Researcher: The target is putative 4-hydroxy-4-methyl-2-oxoglutarate aldolase 1 from flowering plants, possibly just one domain of it. The binder is a 74-residue minibinder.

Target sequence: MAFVTTAEVCDANQEMIRSGQLRALQPVFQIYGRRQIFSGPVVTVKVFEDNGLIRHFLEEKGNGRVLVVDGGGSLRCAILGGNPVVQAQNNGWAGIIVNGCIRDVDEINGCDIGVRALASHPIKASKKGLGEQRVSLNIAGTRICDGEWLYADTDGILVSQIELSV

Starting binder: QFNPRDTPARRRRKAALKRLQEHGAAVEEERESGRETPESARENERRAQELLAELLAANKKYKADVERRLREAQ

The predicted pose of the binder on its target:
């Protein structure tokens, strides 16, 4: 089955774009991880300078899901490091989107998983487990709801209210 | 050939998605050929909203079917 790019998905679904059912995230993320092309159903998490809830989710079976983390856009610390990403890869997560910073980039780039983040930062976040799960997020100019579908490649990131048959 | 994940609800959702996609392609062709008029643009938008509503309804039924099948598998 041939791969369909995010550009091709947009061209084929112009009516869904006009209606807001299909949206493109603003291009604010850097590309990390070895898997630059990935897609899956979304799990949402909202945290602020805390990585406990994120680590908890990535310890679960991913089943091809994408964890979308709103870290509030904080550039003061990393909310995702190498060990949770290795675990996410092993648990079958397709990708992790971070509205915030990550660390251990060399290790993350060796993992067969998609990672998007604003930047890297060497200082780690707290691990108190604070945050909200499965709530609506607003990141990169885009509302993202739990259970929507995400599609990513090197051109960008799309979110659809429904699964697109790609 | 039978696919356990290829259910009637899944097929109906795929068909509804395809119809919306095909409508969008037809509208784009109309615009590129210079045949679009104010009247046809209004009808095209009406049809797009109709097809989108059908897709969302089919998707809702598909999600309900998936949830039911997961419960039955426990």

Where do they meet?

Modeller: The binder's two helices lie against the target's helical stretch around Glu15, the nearby Asn13 and Gln21, and its tail from Ile162 to Leu164. All structures and binding effects here are computed predictions, not measurements. Each mutant is compared with the template, the best binder so far, and substitutions are always in the binder.

Researcher: What does Arg19→Ala/Leu52→Ile/Asn59→Arg do?

Modeller: It brings a large predicted loss. Arg19 in helix 1 has no stable contact, while Leu52 and Asn59 in helix 2 rest against the target's Gln21 and Ile162. The mutant cannot be placed reliably, and no single substitution can be blamed.

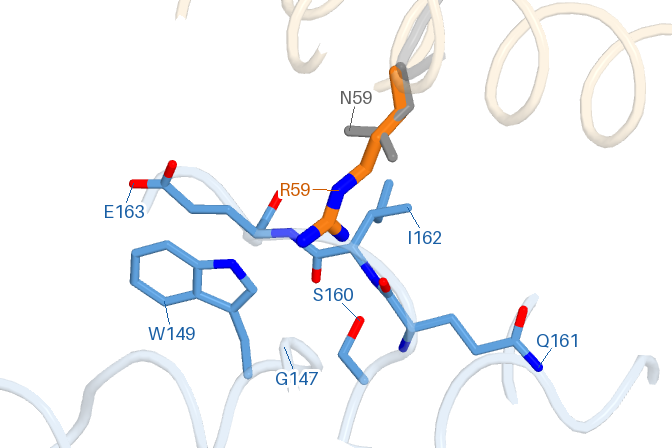
Asn59→Arg overlaid on the template's pose near the target's Trp149, Ile162 and Glu163, with the old side chain gray, the new one orange and target residues blue. The close-ups each come from a single predicted structure, whose polar contacts are dashed; some don't hold up in repeat predictions, and the text doesn't count them.

Researcher: And Tyr62→His, in helix 2?

Modeller: Predicted binding is essentially unchanged. Tyrosine only grazes the target's Glu163 and histidine makes no lasting contact, so little seems at stake in this pose. The template stays.

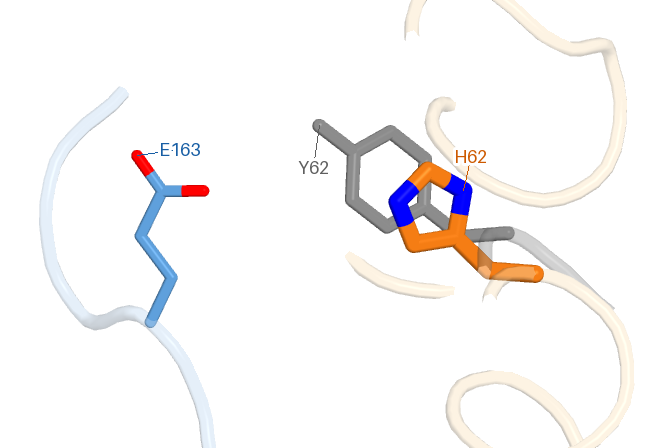
Tyr62→His beside the target's Glu163.

Researcher: What about Leu20→Arg, in helix 1?

Modeller: It is predicted to impair binding severely. Leucine lies against the target's Glu15, and arginine leaves no dependable pose. Opposite charges might look attractive, but a compact nonpolar contact apparently suits this spot better.

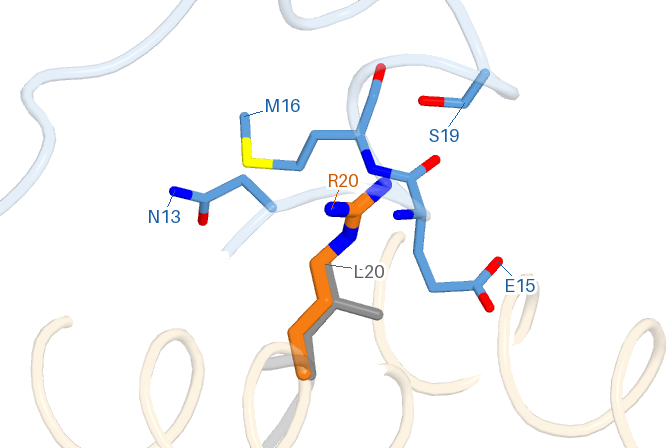
Leu20→Arg overlaid on the template's pose, near the target's Asn13, Glu15, Met16 and Ser19.

Researcher: How does Leu56→Arg fare, in helix 2?

Modeller: It is far less likely to bind, by the model, which finds no convincing placement. Leucine only brushes the target's Gln21, but a long, charged side chain may be hard to accommodate at this edge.

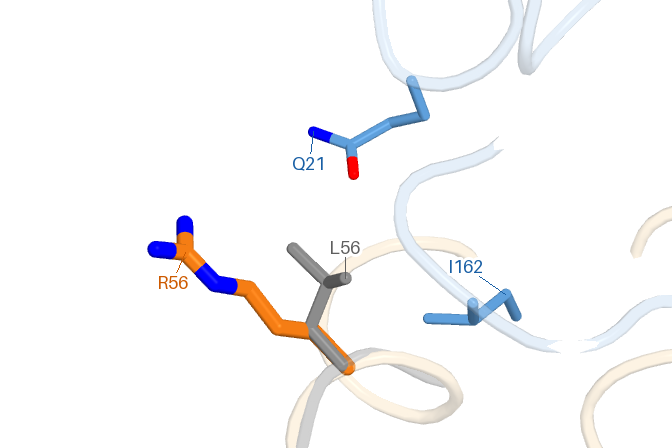
Leu56→Arg overlaid on the template's pose, by the target's Gln21 and Ile162.

Researcher: And Glu28→Arg, in helix 1?

Modeller: The predicted loss is large, and the pose becomes uncertain. Glutamate's faint contact with the target's Gln14 hardly explains that; the positive charge or extra length could be responsible.

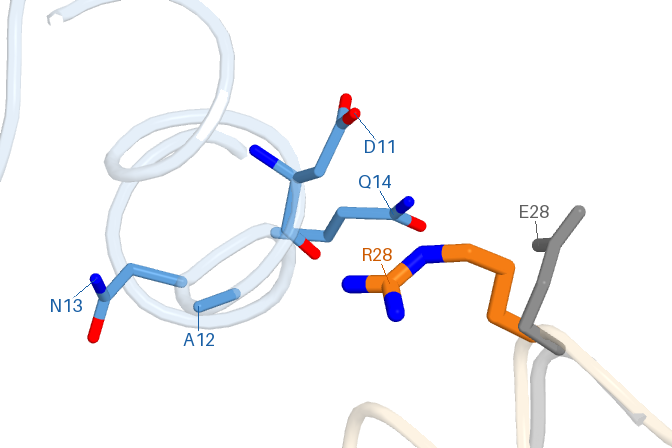
Glu28→Arg overlaid on the template's pose, near target residues Asp11 to Gln14.

Researcher: What happens with Arg13→Met/Leu17→Gln/Ala73→Gly?

Modeller: This is predicted to improve binding greatly, and it becomes the template. In helix 1, Arg13 gives up its salt bridge and backbone hydrogen bond with the target's Glu163, and methionine only skims Ile162 and Glu163. Gln17 keeps leucine's packing against target Leu164 and adds hydrogen bonds to the backbone of Glu163 and Ser165. Position 73, late in helix 2, has no stable contact either way.

The pose also shifts. Binder Phe2 settles against the target's Pro41 and Trp149, and binder Tyr62 hydrogen-bonds to Glu163, while binder Gln21 stops packing against target Asn13. Gln17's amide, which can pair with exposed backbone as leucine cannot, is a plausible contributor, but the substitutions share the credit.

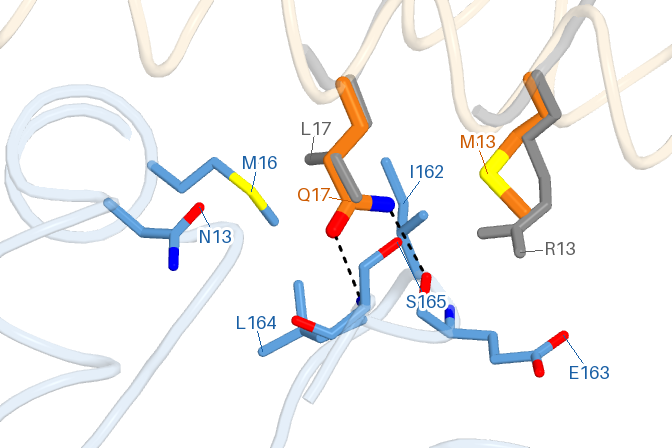
Leu17→Gln and Arg13→Met beside target residues Ile162 to Ser165.

Researcher: What about Leu52→Phe, in helix 2?

Modeller: By the model, it is much less likely to bind. Leucine now lightly touches the target's Ser19 and Gln21, whereas phenylalanine gives no trustworthy pose. The rigid ring may not fit.

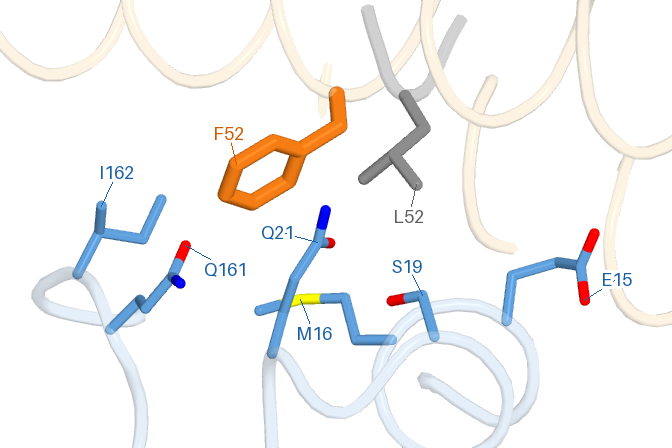
Leu52→Phe near the target's Met16, Ser19 and Gln21.

Researcher: And Glu28→Gln?

Modeller: There is no appreciable predicted change, so Glu28 stays. Both side chains graze the target's Gln14. The negative charge therefore seems dispensable, and arginine's trouble probably lies in what it adds.

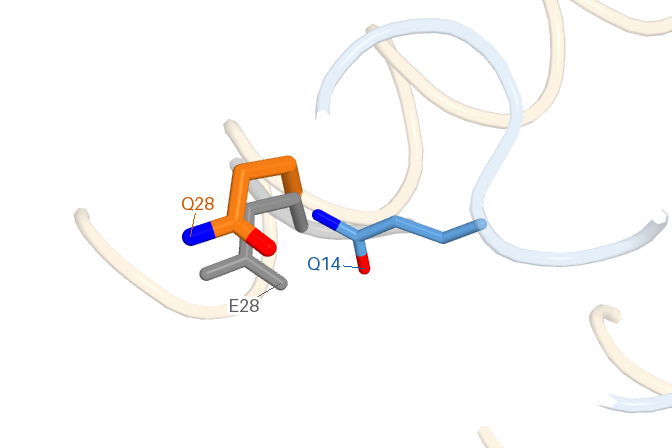
Glu28→Gln beside the target's Gln14.

Researcher: What does Leu56→His do?

Modeller: It is predicted to impair binding sharply. Leucine's light contacts with the target's Gln21 and Ile162 disappear, although binder Leu52 gains packing against target Ser19. Taken with the arginine result, this suggests that position 56 prefers a nonpolar side chain.

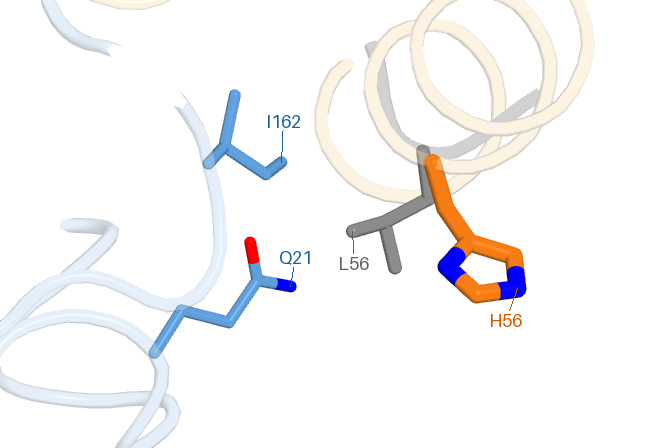
Leu56→His near the target's Gln21 and Ile162.

Researcher: How does Tyr62→His fare on the current template?

Modeller: Here it gives a predicted gain and is carried forward. Histidine keeps tyrosine's hydrogen bond to the target's Glu163. Binder Pro4, Gln17 and Leu52 also gain packing against target Glu163, Ile162 and Gln21, respectively. The smaller ring may let the binder sit closer, a benefit that seems to depend on the shifted pose.

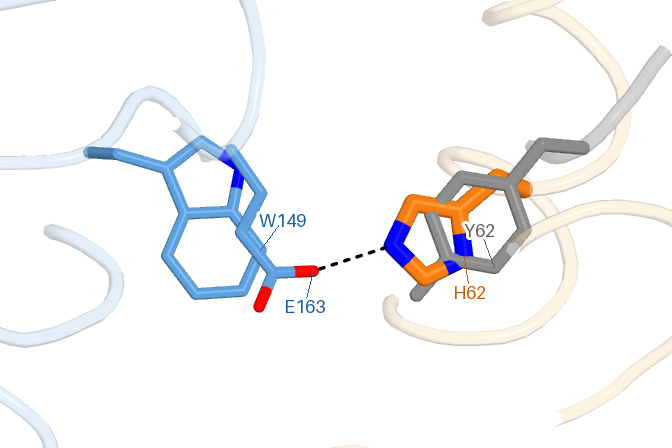
Tyr62→His with the target's Trp149 and Glu163.

Researcher: And Gln1→Asn/Leu20→Lys/Leu70→Ile?

Modeller: The result is a large predicted loss. At the binder's N-terminus, a faint contact with target Gly64 gives way to a hydrogen bond with the backbone of Ser39. Lys20 trades packing on target Glu15 for a salt bridge to it and a hydrogen bond to target Gln21. In helix 2, Ile70 keeps target Arg65 but swaps Pro41 for Asn63.

Binder Glu45 no longer sits near the like-charged target Glu15, but Gln17 loses its backbone hydrogen bonds. The new polar contacts apparently cannot compensate, though the responsible substitution is unclear.

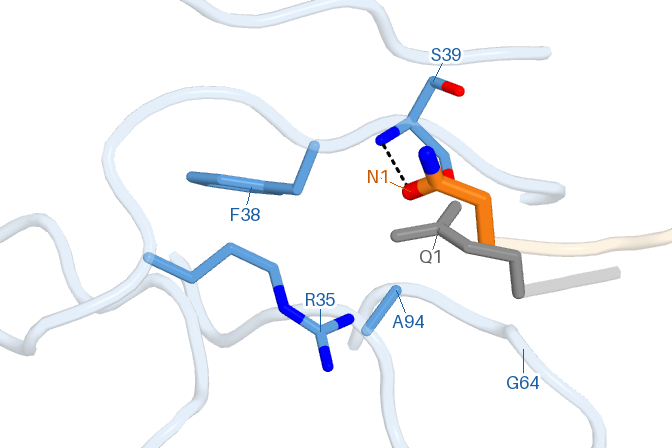
Gln1→Asn near the target's Phe38, Ser39 and Gly64.

Researcher: What about Asn59→Gln?

Modeller: This mutant is far less likely to bind, by the model. Asparagine nestles against the target's Ile162, while glutamine yields no reliable pose. They share the same amide, so the extra length is the likely problem.

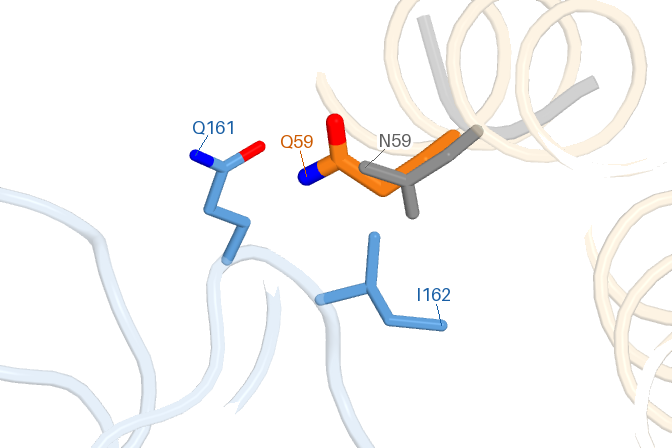
Asn59→Gln beside the target's Gln161 and Ile162.

Researcher: And Phe2→Tyr/Leu20→Val/Val66→Ile?

Modeller: A steep loss is predicted, with no settled pose. In the template, Phe2 in the N-terminal loop covers the target's Pro41, Gly64 and Trp149, Leu20 meets Glu15, and Val66 in helix 2 meets Trp149. An added hydroxyl, a shorter reach or extra bulk could each disturb the fit.

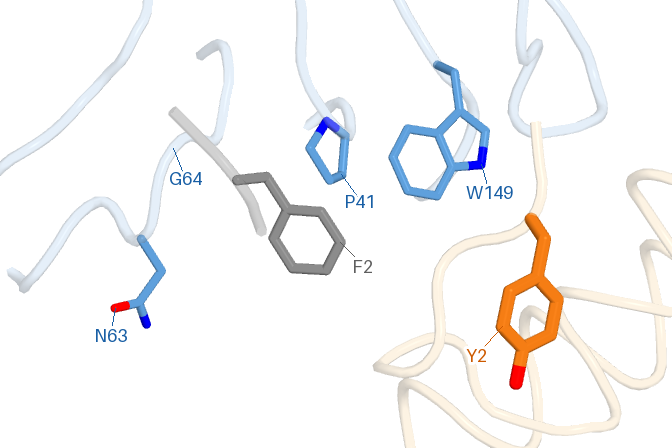
Phe2→Tyr overlaid on the template's pose, among the target's Pro41, Asn63, Gly64 and Trp149.

Researcher: What happens with Pro4→Arg/Arg10→His/Arg31→Asn?

Modeller: Together they are predicted to impair binding markedly. Loop residue 4 stops packing against the target's Glu163, and Arg10's salt bridge from helix 1 to that glutamate dwindles to a glancing touch. Position 31 has no stable contact either way. Binder Leu56 gains packing on target Gln21, but Phe2 leaves its patch, perhaps because proline's rigidity helps position the loop.

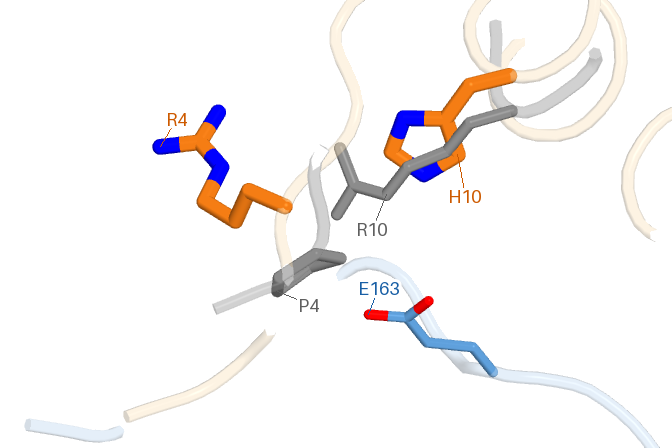
Pro4→Arg and Arg10→His with the target's Glu163.

Researcher: And Lys18→Arg, in helix 1?

Modeller: It gives a large predicted loss. Neither side chain has a lasting target contact, yet the pose shifts and binder Phe2 loses the target's Pro41, Gly64 and Trp149. Local contacts do not explain the shift.

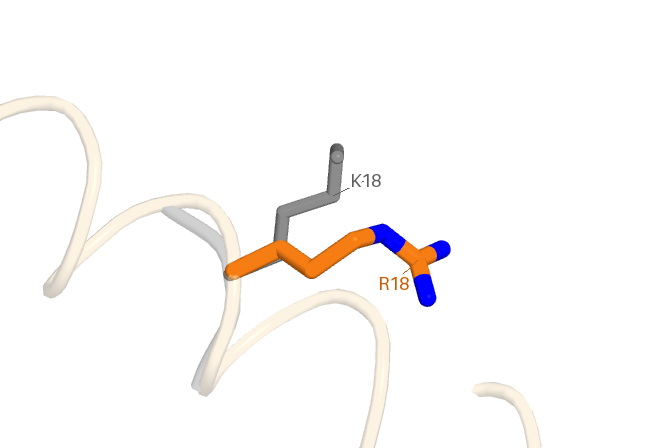
Lys18→Arg, with no target residue close enough to draw.

Researcher: What about Gln21→His/Leu55→Trp/Leu70→Ile?

Modeller: The model makes this much less likely to bind and cannot place it with confidence. In the template, binder Gln21 in helix 1 hydrogen-bonds to target Asn13, while Leu55 and Leu70 in helix 2 lean on the target's Ile162 and its Pro41 and Arg65, respectively. Tryptophan may crowd the tail, but its effect is not isolated.

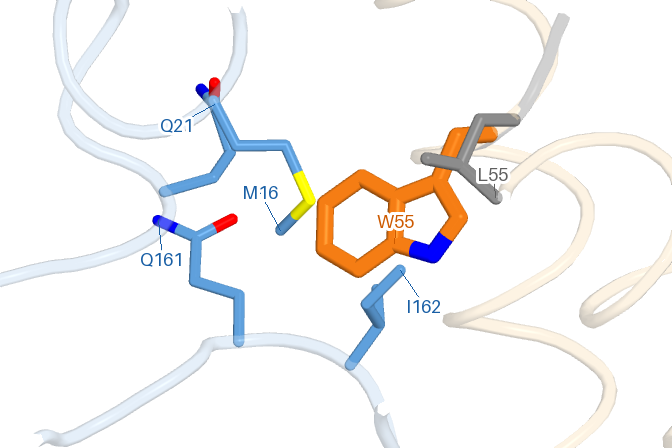
Leu55→Trp overlaid on the template's pose, near the target's Met16, Gln21 and Ile162.

Researcher: And Arg69→Gln, in helix 2?

Modeller: It is predicted to improve binding and joins the template. Neither residue steadily contacts the target, so the effect is presumably indirect. Binder Phe2 adds packing against target Asn63, Pro4 against Trp149, and binder Gln74 hydrogen-bonds to the backbone of target Lys61. Removing a positive charge may help the binder's ends settle near the target's Lys61 and Arg65.

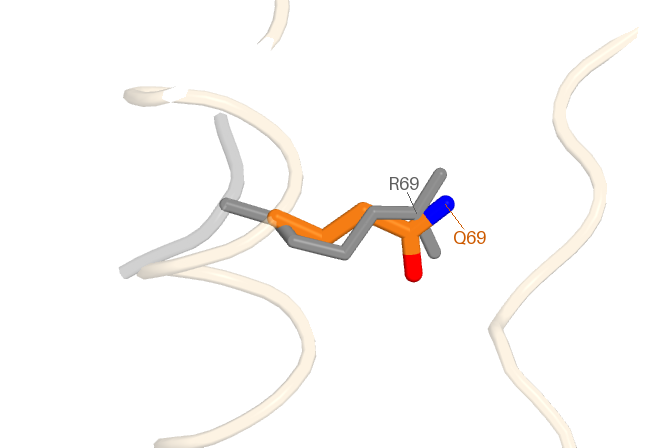
Arg69→Gln, with no target residue near enough to show.

Researcher: What does Asn59→Arg do alone?

Modeller: It is predicted to impair binding heavily. Asparagine's packing against the target's Ile162 gives way to an uncertain pose. As with glutamine, a longer side chain seems not to fit.

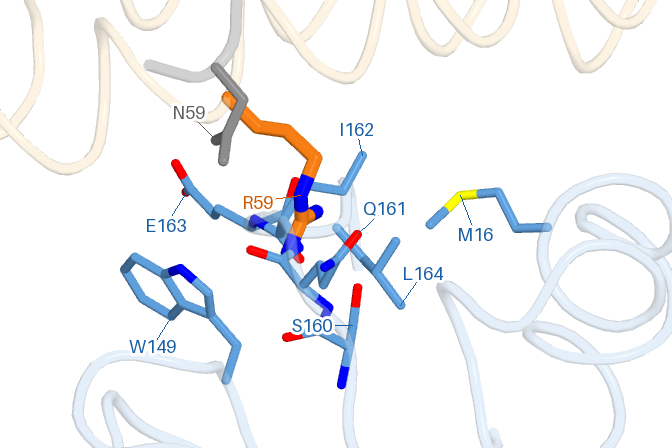
Asn59→Arg overlaid on the template's pose, near the target's Trp149 and Ser160 to Leu164.

Researcher: And Leu20→Val/Glu28→Lys/Leu52→Ala?

Modeller: This brings a large predicted loss and no credible pose. The leucines that meet the target's Glu15 and Gln21 both shrink, and a positive charge arrives near its Gln14. Any of these could contribute.

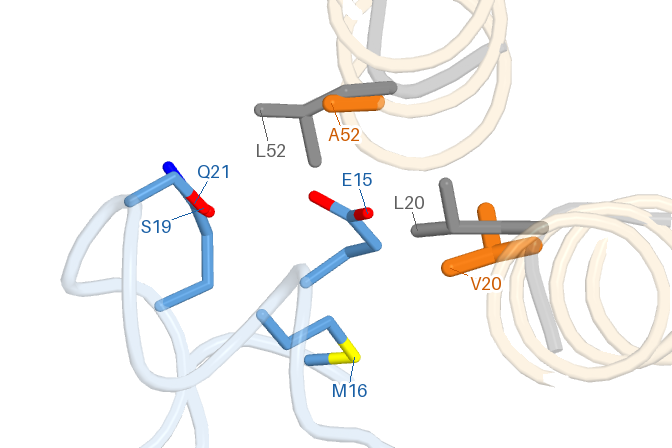
Leu20→Val and Leu52→Ala overlaid on the template's pose, by the target's Glu15, Met16, Ser19 and Gln21.

Researcher: Which design is best overall?

Modeller: The one carrying Arg13→Met/Leu17→Gln/Tyr62→His/Arg69→Gln/Ala73→Gly. It is far more likely to bind than the start, by the model, and its interface is confidently predicted.

Final binder: QFNPRDTPARRRMKAAQKRLQEHGAAVEEERESGRETPESARENERRAQELLAELLAANKKHKADVERQLREGQ

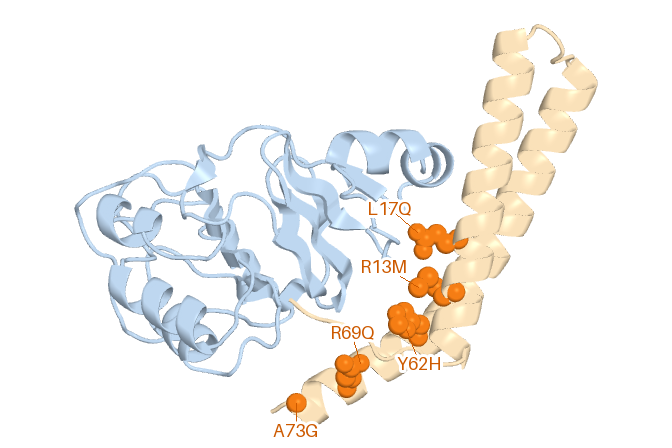
The final complex, with the target pale blue, the binder pale orange and side chains that differ from the start as orange spheres.

Researcher: What does this target want from a binder?

Modeller: The predictions favor a close grip on the target's tail. Binder Gln17 hydrogen-bonds to its backbone, Arg10 and His62 engage Glu163, and Leu55 and the short Asn59 pack against Ile162. The target's Pro41 and Trp149 patch takes nonpolar side chains from binder Phe2, Pro4, Val66 and Leu70. Around the target's helix, binder Leu20 and Leu52 supply packing, binder Gln21 hydrogen-bonds to Asn13, and binder Glu45 pairs with Arg18 despite lying near Glu15. Neutral glutamine is favored over arginine at binder position 69.

The predictions disfavor longer side chains at binder position 59, an aromatic ring at 52, polar replacements at 56, and arginine at 18, 20 or 28. They also argue against changes that dislodge Phe2 or Gln17, even when new contacts appear elsewhere.